# Designing a nanobody against TnpV

The target is the bacterial TnpV protein, possibly a single domain of it.

Target sequence: MKEKIIENGIEYVKRGDYYYPNVEVPKKRYPIGVYGRLHKEFIKEYRKGFYTSLILQGKLDEYIYEIDREAYNMLNDLISKYAEQEGVTEKLKAENQMLWVQRMNNIRSRVTDIVNSDFIFV

Starting nanobody, numbered sequentially along the chain: QVQLVESGGGLVQAGGSLRLSCAVSGRTFIVFIVGWFRQAPGKEREFVAGIKIYTGTTYVADSAKGRFTISRDNAKNSVYLQMDSLKPEDTALYYCAASKKFPGINPSSPDNYDYWGQGTQVTVSS

Backbone model:
């Protein structure tokens, strides 16, 4: 499946299961990933006053970009801390790669739940 | 709960330097911003500098720009305020504060901070 398509002279890029217009933001660029998009929808639905205030100040895109970046940094920080605490090390990977993968996947799942519950959907 | 303990205050000559430390303990992963505030006798508490814990983005008040640097050591759950070129008007009780509110809040408002330390005194003699 193509990552990019052109329809009626407009370039679209695939993000998940959907294609979106690949258009430039006029003055500032704030590329956002999944966490930024999820938080934006959350505040739009459940924090309407705050959401509207960001729009009126012209700060919504910058705010969502910062959320997105903080979420990924939080995710990586917690994965590293849990891996250290639980002995999921490069030594374990060298000695038993399958066990390392299983434990790392478990850590990633638990940390993803924490980032969602304590950061994104708040 | 989150606890904050400041250290590093003291008496110093004008033009000198101090490094303040803020040790953060408890549920540290819910702390998204740490700020330093100061209060001189008879004055309102004012923002000095702040840092977003997970991105490292810093904010420094105009009165401190070029002289004070805020930094973090997430492994030690600590935030530092390096104060250089100190002036007598920097004399104040310095507080660290932490916020569990959404990233992107205005770091300069004390109302956005949920946890406060007891403060460390900085005295700059002429």

All structures and binding changes described here come from a model that evaluates predicted interfaces, and none is measured.

## Step 1: Lys52→His

Lys52→His, in the nanobody's CDR2, is predicted to be harmful. The mutation replaces a long, positively charged side chain with a shorter, mostly neutral ring. The model cannot place either version on the target reliably, so contacts offer no explanation. The starting design remains the current lead.

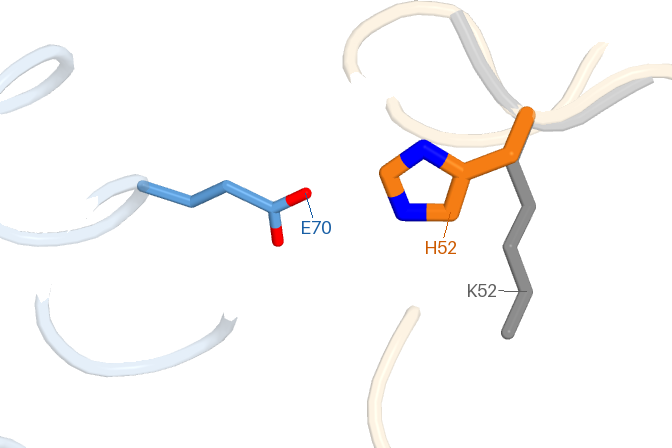
Lys52→His near target Glu70, with the old binder laid onto the new pose; the old side chain is gray, the new one orange and target residues blue. In every panel, a dashed line is a polar contact in that particular model; only those that persist from model to model count as bonds in the text.

## Step 2: Phe29→His

The calculation favors Phe29→His, in CDR1, and this variant becomes the current lead. Where the phenylalanine design has no dependable placement, the histidine design settles onto the target's helices. His29 lies against target Met74, Leu78, Ile114 and Asp118, and forms a hydrogen bond with the aspartate. Histidine plausibly suits this mixed patch because its flat ring can cover nonpolar side chains while a ring nitrogen engages the carboxylate, which phenylalanine cannot do.

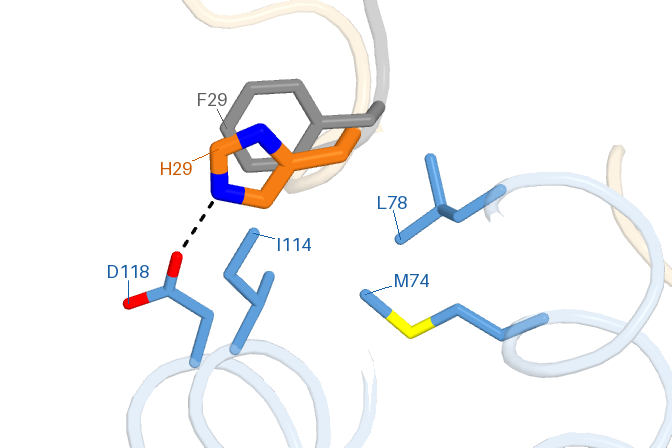
Phe29→His with target Met74, Leu78, Ile114 and Asp118.

## Step 3: Phe102→Asn/Ser108→Tyr

The CDR3 pair Phe102→Asn/Ser108→Tyr gives a predicted gain, and both mutations are carried forward. Phe102 rests against target Glu70, whereas Asn102 hydrogen-bonds to that glutamate and touches target Ile67. Position 108 has no persistent contact as either residue. Elsewhere, binder His29 leaves target Ile114, and the framework residue Asn74 loses a backbone hydrogen bond to target Lys81.

An amide is a more natural partner for a carboxylate than a phenyl ring is, which may account for the gain. Neither mutation is tested alone, however, so the credit belongs to the pair.

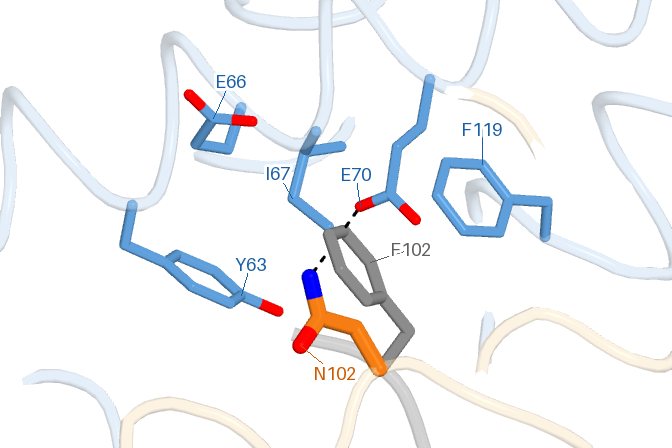
Phe102→Asn with target Tyr63, Glu66, Ile67, Glu70 and Phe119.

## Step 4: His29→Phe

The reversion His29→Phe is computed to be unfavorable, and histidine stays. His29 touches target Leu78 and hydrogen-bonds to Asp118, while Phe29 lies instead against target Lys81, Tyr82 and Gln85. Binder Ile30 picks up target Met74, and binder Asn102 picks up Val122, but these additions evidently do not compensate. Together with step 2, this suggests that the polar link to Asp118 helps position CDR1.

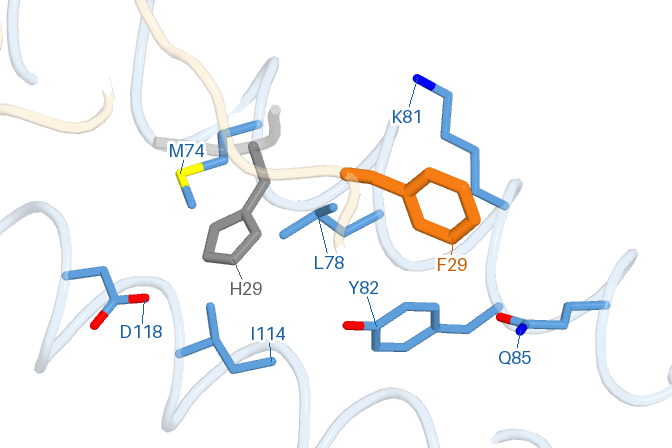
His29→Phe with target Met74, Leu78, Lys81, Tyr82, Gln85, Ile114 and Asp118.

## Step 5: Thr57→Tyr

A predicted loss follows from Thr57→Tyr in CDR2, so the current lead is unchanged. The threonine only grazes target Glu66, and the tyrosine finds no lasting partner. The larger ring thus adds nothing at this edge of the interface, although so faint a lost contact hardly explains the result.

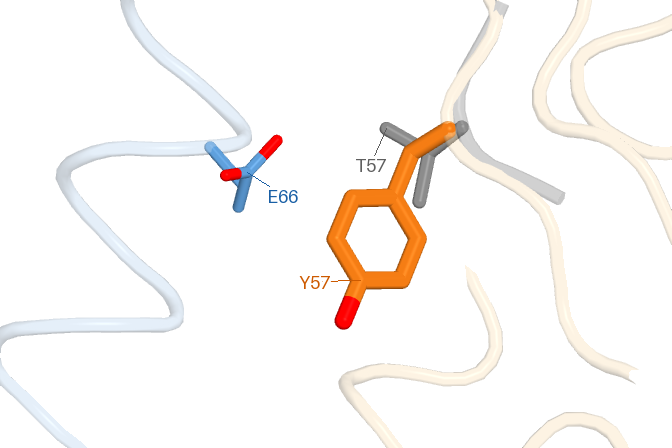
Thr57→Tyr beside target Glu66.

## Step 6: Tyr54→Phe/Lys100→Ala

Tyr54→Phe/Lys100→Ala, spanning CDR2 and CDR3, is strongly disfavored by the calculation and is not kept. In the current lead, Tyr54 lies along a target helix against Asn73, Met74 and Asp77, with a backbone hydrogen bond to Asn73. Binder Lys100 has no regular partner on the target. With the hydroxyl and the positive charge both removed, the model no longer finds a reliable complex. This step alone cannot show which removal matters.

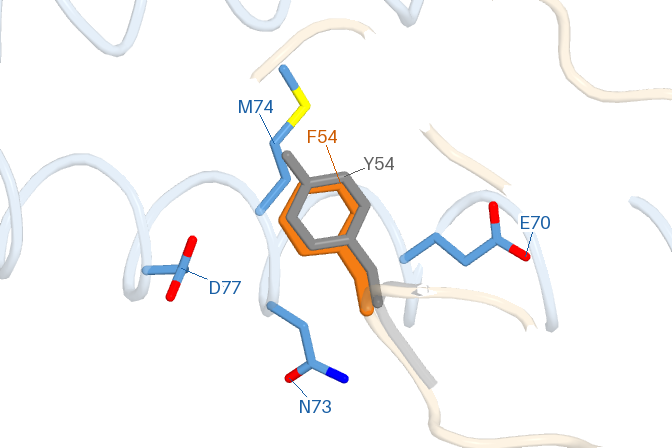
Tyr54→Phe with target Glu70, Asn73, Met74 and Asp77.

## Step 7: Tyr54→Asp

Tyr54→Asp is predicted to be very harmful, and the current lead keeps its tyrosine. The nanobody's placement becomes uncertain, leaving no dependable counterpart to the contacts with target Asn73, Met74 and Asp77. Aspartate is too short to cover the same surface, and it would bring a negative charge near target Glu70 and Asp77. Either feature could contribute.

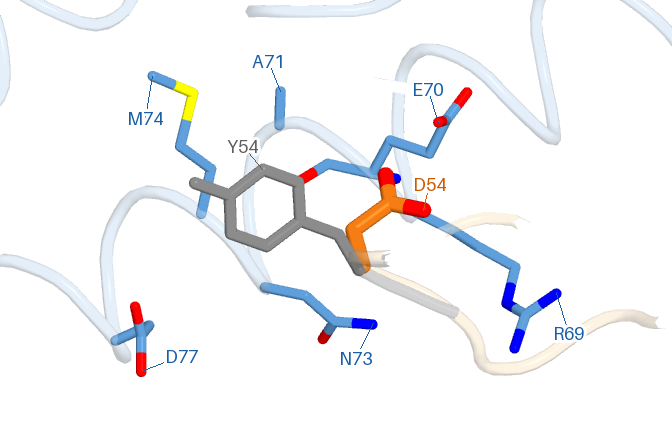
Tyr54→Asp, with the variant laid onto the earlier design's pose, among target Arg69, Glu70, Ala71, Asn73, Met74 and Asp77.

## Step 8: Thr55→Met

Thr55→Met, in CDR2, is computed to be favorable and joins the current lead. Both side chains rest against target Arg69 and Glu70, but the surrounding interface shifts. Binder His29 regains close contact with target Ile114 and Asp118, and binder Asn74 recovers its backbone hydrogen bond to target Lys81. Meanwhile, binder Lys52 loses a salt bridge with Glu70.

Arginine and glutamate have nonpolar stems beneath their charged tips, and a flexible methionine may fit along these better than a short, branched threonine. The gain could also come from the altered seating of the nanobody as a whole.

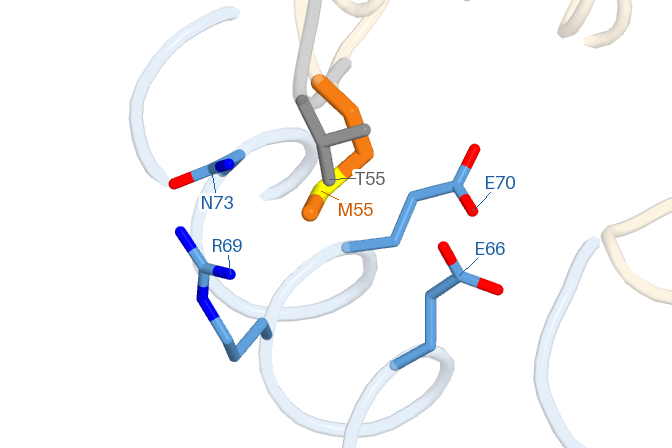
Thr55→Met with target Glu66, Arg69, Glu70 and Asn73.

## Step 9: Tyr54→Met

Tyr54→Met brings a large predicted loss and is discarded. The tyrosine's hold on target Asn73, Met74 and Asp77 gives way to a complex that the model cannot position with any certainty. Methionine is sizeable and uncharged, so repulsion of the kind possible with aspartate is not needed to spoil this site. A flexible, nonpolar chain appears to be a poor substitute for a rigid ring with a polar tip.

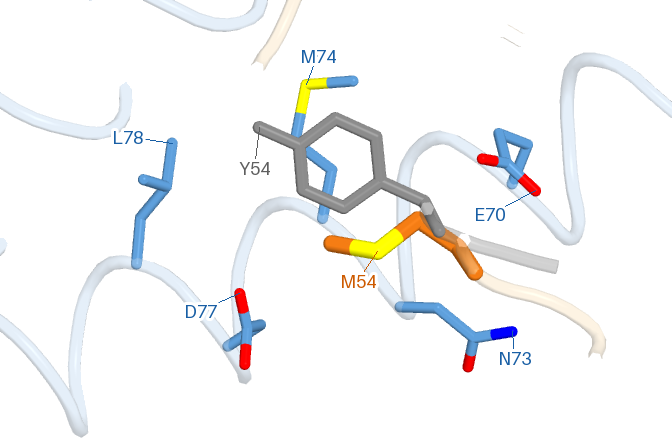
Tyr54→Met with target Glu70, Asn73, Met74, Asp77 and Leu78.

## Step 10: Ile30→Lys/Tyr54→Asn

The calculation strongly disfavors Ile30→Lys/Tyr54→Asn, and neither mutation is retained. In the current lead, Ile30 of CDR1 touches target Asp118 and Tyr54 spans target Asn73, Met74 and Asp77. The double mutant has no trustworthy placement. Lysine could in principle pair with Asp118, and asparagine offers hydrogen bonding without the ring, but no benefit from either is visible. The other results at position 54 make that mutation a likely contributor, while the effect of Lys30 remains unknown.

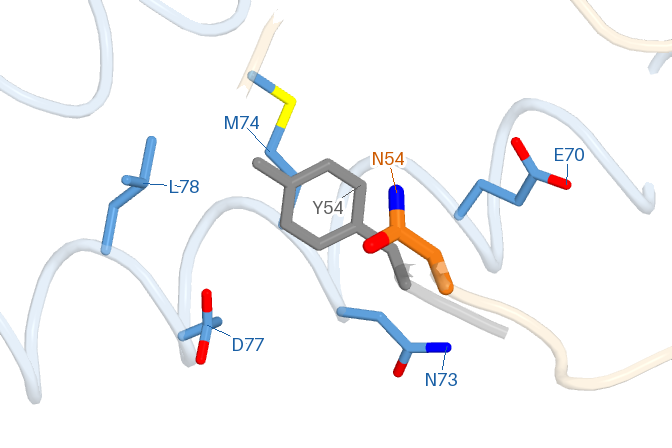
Tyr54→Asn with target Glu70, Asn73, Met74, Asp77 and Leu78.

## Step 11: Tyr54→Phe

On its own, Tyr54→Phe is computed to be highly unfavorable, so tyrosine remains. Phe54 still touches target Asn73, Met74 and Asp77 and preserves the backbone hydrogen bond to Asn73, so the contacts do not explain the loss.

The only chemical difference is the hydroxyl. It may make the ring's tip more compatible with the polar surroundings near Asp77, or help shape the loop, although no hydrogen bond from it to the target is identified. The result also suggests that Tyr54→Phe could account for much of the loss in step 6.

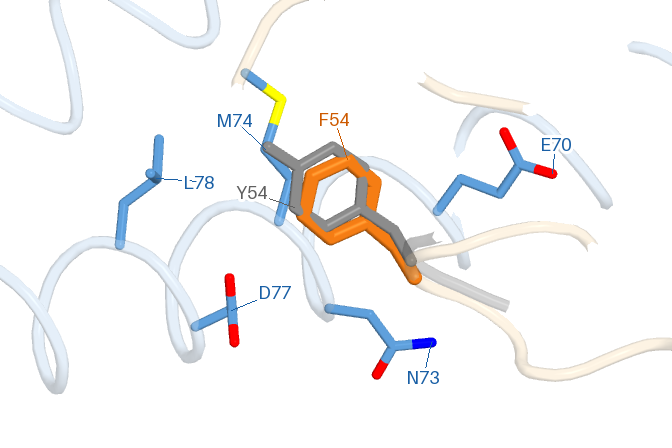
Tyr54→Phe with target Glu70, Asn73, Met74, Asp77 and Leu78.

## Step 12: His29→Phe/Tyr54→Phe

Combining His29→Phe/Tyr54→Phe produces a large predicted loss, and the current lead stands. His29 contacts target Leu78 and Ile114 and hydrogen-bonds to Asp118, whereas Phe29 makes no sustained contact. Phe54 keeps the backbone bond to target Asn73 and stays against Met74 and Asp77, but no longer nestles against Asn73 itself.

The rest of CDR1 also loosens: binder Arg27 loses its salt bridge with Asp118, and Ile30 leaves the same residue. Binder Asn74 loses its bond to target Lys81 as well. Each mutation is disfavored separately, and both strip polar atoms from a ring that sits beside a target aspartate.

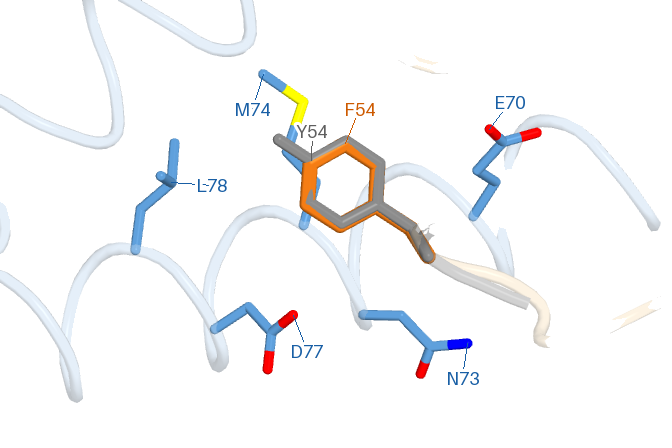
Tyr54→Phe in the double mutant, with target Glu70, Asn73, Met74, Asp77 and Leu78.

## Step 13: Tyr54→Arg/Asn102→Val

Tyr54→Arg/Asn102→Val is predicted to be severely harmful and is set aside. Beforehand, Tyr54 occupies its site on target Asn73, Met74 and Asp77, and binder Asn102 touches target Ile67 and Phe119. Afterwards, the model cannot dock the nanobody convincingly. Arginine might seem a match for Asp77, and valine for the two hydrophobic residues, yet these apparent matches do not preserve the complex. Losing the tyrosine may be sufficient explanation, so valine cannot be judged separately.

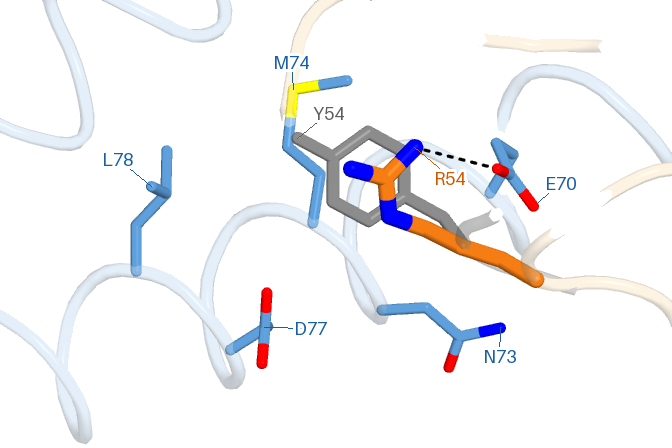
Tyr54→Arg with target Glu70, Asn73, Met74, Asp77 and Leu78.

## Step 14: Lys101→Phe

Lys101→Phe, in CDR3, yields a large predicted gain and becomes part of the current lead. The lysine has no stable contact with the target, whereas Phe101 fits among target His39, Ile67, Phe119 and Val122. This largely nonpolar cluster offers little to a charged amine, and burying an aromatic ring there is the likely source of the improvement.

The neighboring residues adjust. Binder Pro103 moves from target Ile67 to Phe50 and Val122, and binder Phe32 gains contact with target Glu70. Binder His29 lies less closely against Asp118 while retaining its hydrogen bond, and binder Lys52 loses a salt bridge with target Glu66. The new nonpolar contacts apparently outweigh these losses.

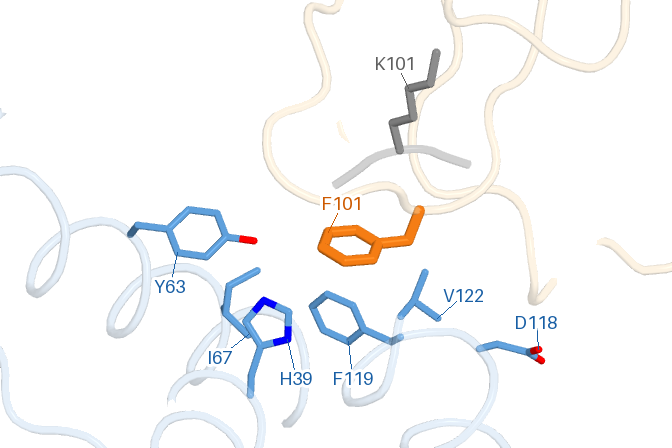
Lys101→Phe with target His39, Tyr63, Ile67, Asp118, Phe119 and Val122.

## Step 15: Tyr54→Ile

Tyr54→Ile is heavily disfavored by the calculation and is not adopted. Tyr54 now rests on target Met74 and Asp77, with its backbone bond to Asn73. Ile54 touches Asn73 and Asp77 but has neither that bond nor the Met74 contact. Although binder Met55 gains Asn73, His29 separates from target Ile114, Phe32 from Met74, and binder Asn74 from Lys81. A branched aliphatic side chain seems to seat CDR2 differently, with effects that spread into CDR1 and the framework.

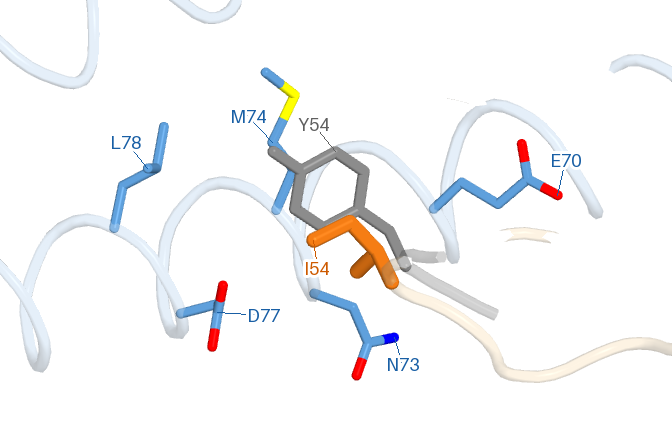
Tyr54→Ile with target Glu70, Asn73, Met74, Asp77 and Leu78.

## Step 16: Arg27→His/Phe101→Ile

Arg27→His/Phe101→Ile, in CDR1 and CDR3, is computed to be strongly unfavorable, leaving the current lead intact. Arg27 only brushes target Asp118, and His27 has no consistent contact. Ile101 maintains none of the phenylalanine's contacts with target His39, Ile67, Phe119 and Val122. Binder Phe32 also leaves Glu70 and Pro103 leaves Val122, while Tyr54 gains contact with Asn73.

The mutations are not separated, but far more contact disappears at position 101. Isoleucine is hydrophobic too, so the site probably requires the reach or flat shape of a ring.

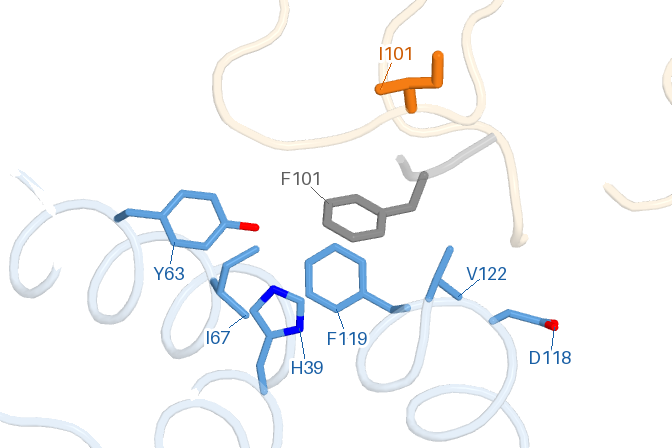
Phe101→Ile with target His39, Tyr63, Ile67, Asp118, Phe119 and Val122.

## The final design

The best design overall is that of step 14, carrying Phe29→His/Thr55→Met/Lys101→Phe/Phe102→Asn/Ser108→Tyr. It represents a large predicted gain over the starting nanobody, and its interface is modelled with confidence.

Final sequence: QVQLVESGGGLVQAGGSLRLSCAVSGRTHIVFIVGWFRQAPGKEREFVAGIKIYMGTTYVADSAKGRFTISRDNAKNSVYLQMDSLKPEDTALYYCAASKFNPGINPYSPDNYDYWGQGTQVTVSS

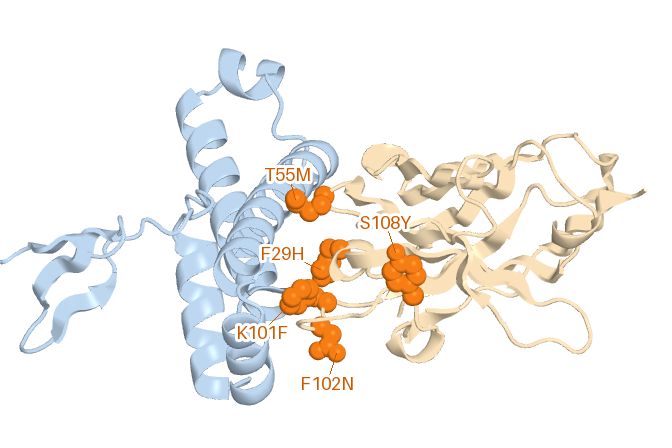
The whole final complex, with the target pale blue, the binder pale orange and side chains that differ from the start shown as orange spheres.

## What the predictions favor against TnpV

The predictions favor a binder that combines an aromatic anchor with rings bearing polar groups on this mostly helical surface. Phenylalanine at binder position 101 fills the cluster of target His39, Ile67, Phe119 and Val122, supported by Pro103 against target Phe50 and Val122. Histidine at 29 covers target Leu78 and Ile114 while hydrogen-bonding to Asp118. Tyrosine at 54 lies on target Met74 and Asp77, with a backbone bond to Asn73, and every variant that replaces it suffers a large predicted loss.

Around these positions, methionine at 55 is favored beside target Arg69 and Glu70. Binder Ile30 touches Asp118, Phe32 lies against Glu70, Met74 and Phe119, and the framework residues Asn74 and Asn77 hydrogen-bond to target Lys81. Asn102 and Tyr108 are supported only as a pair.

The calculations argue against any tested substitute for Tyr54, even phenylalanine, and against phenylalanine at 29, histidine at 52 and tyrosine at 57. At 101 they disfavor lysine and, less certainly, isoleucine. Salt bridges appear less important, since Lys52 loses one in each of two favored steps. What the predictions reward is an aromatic ring in the target's nonpolar cluster and rings with polar groups beside its aspartates.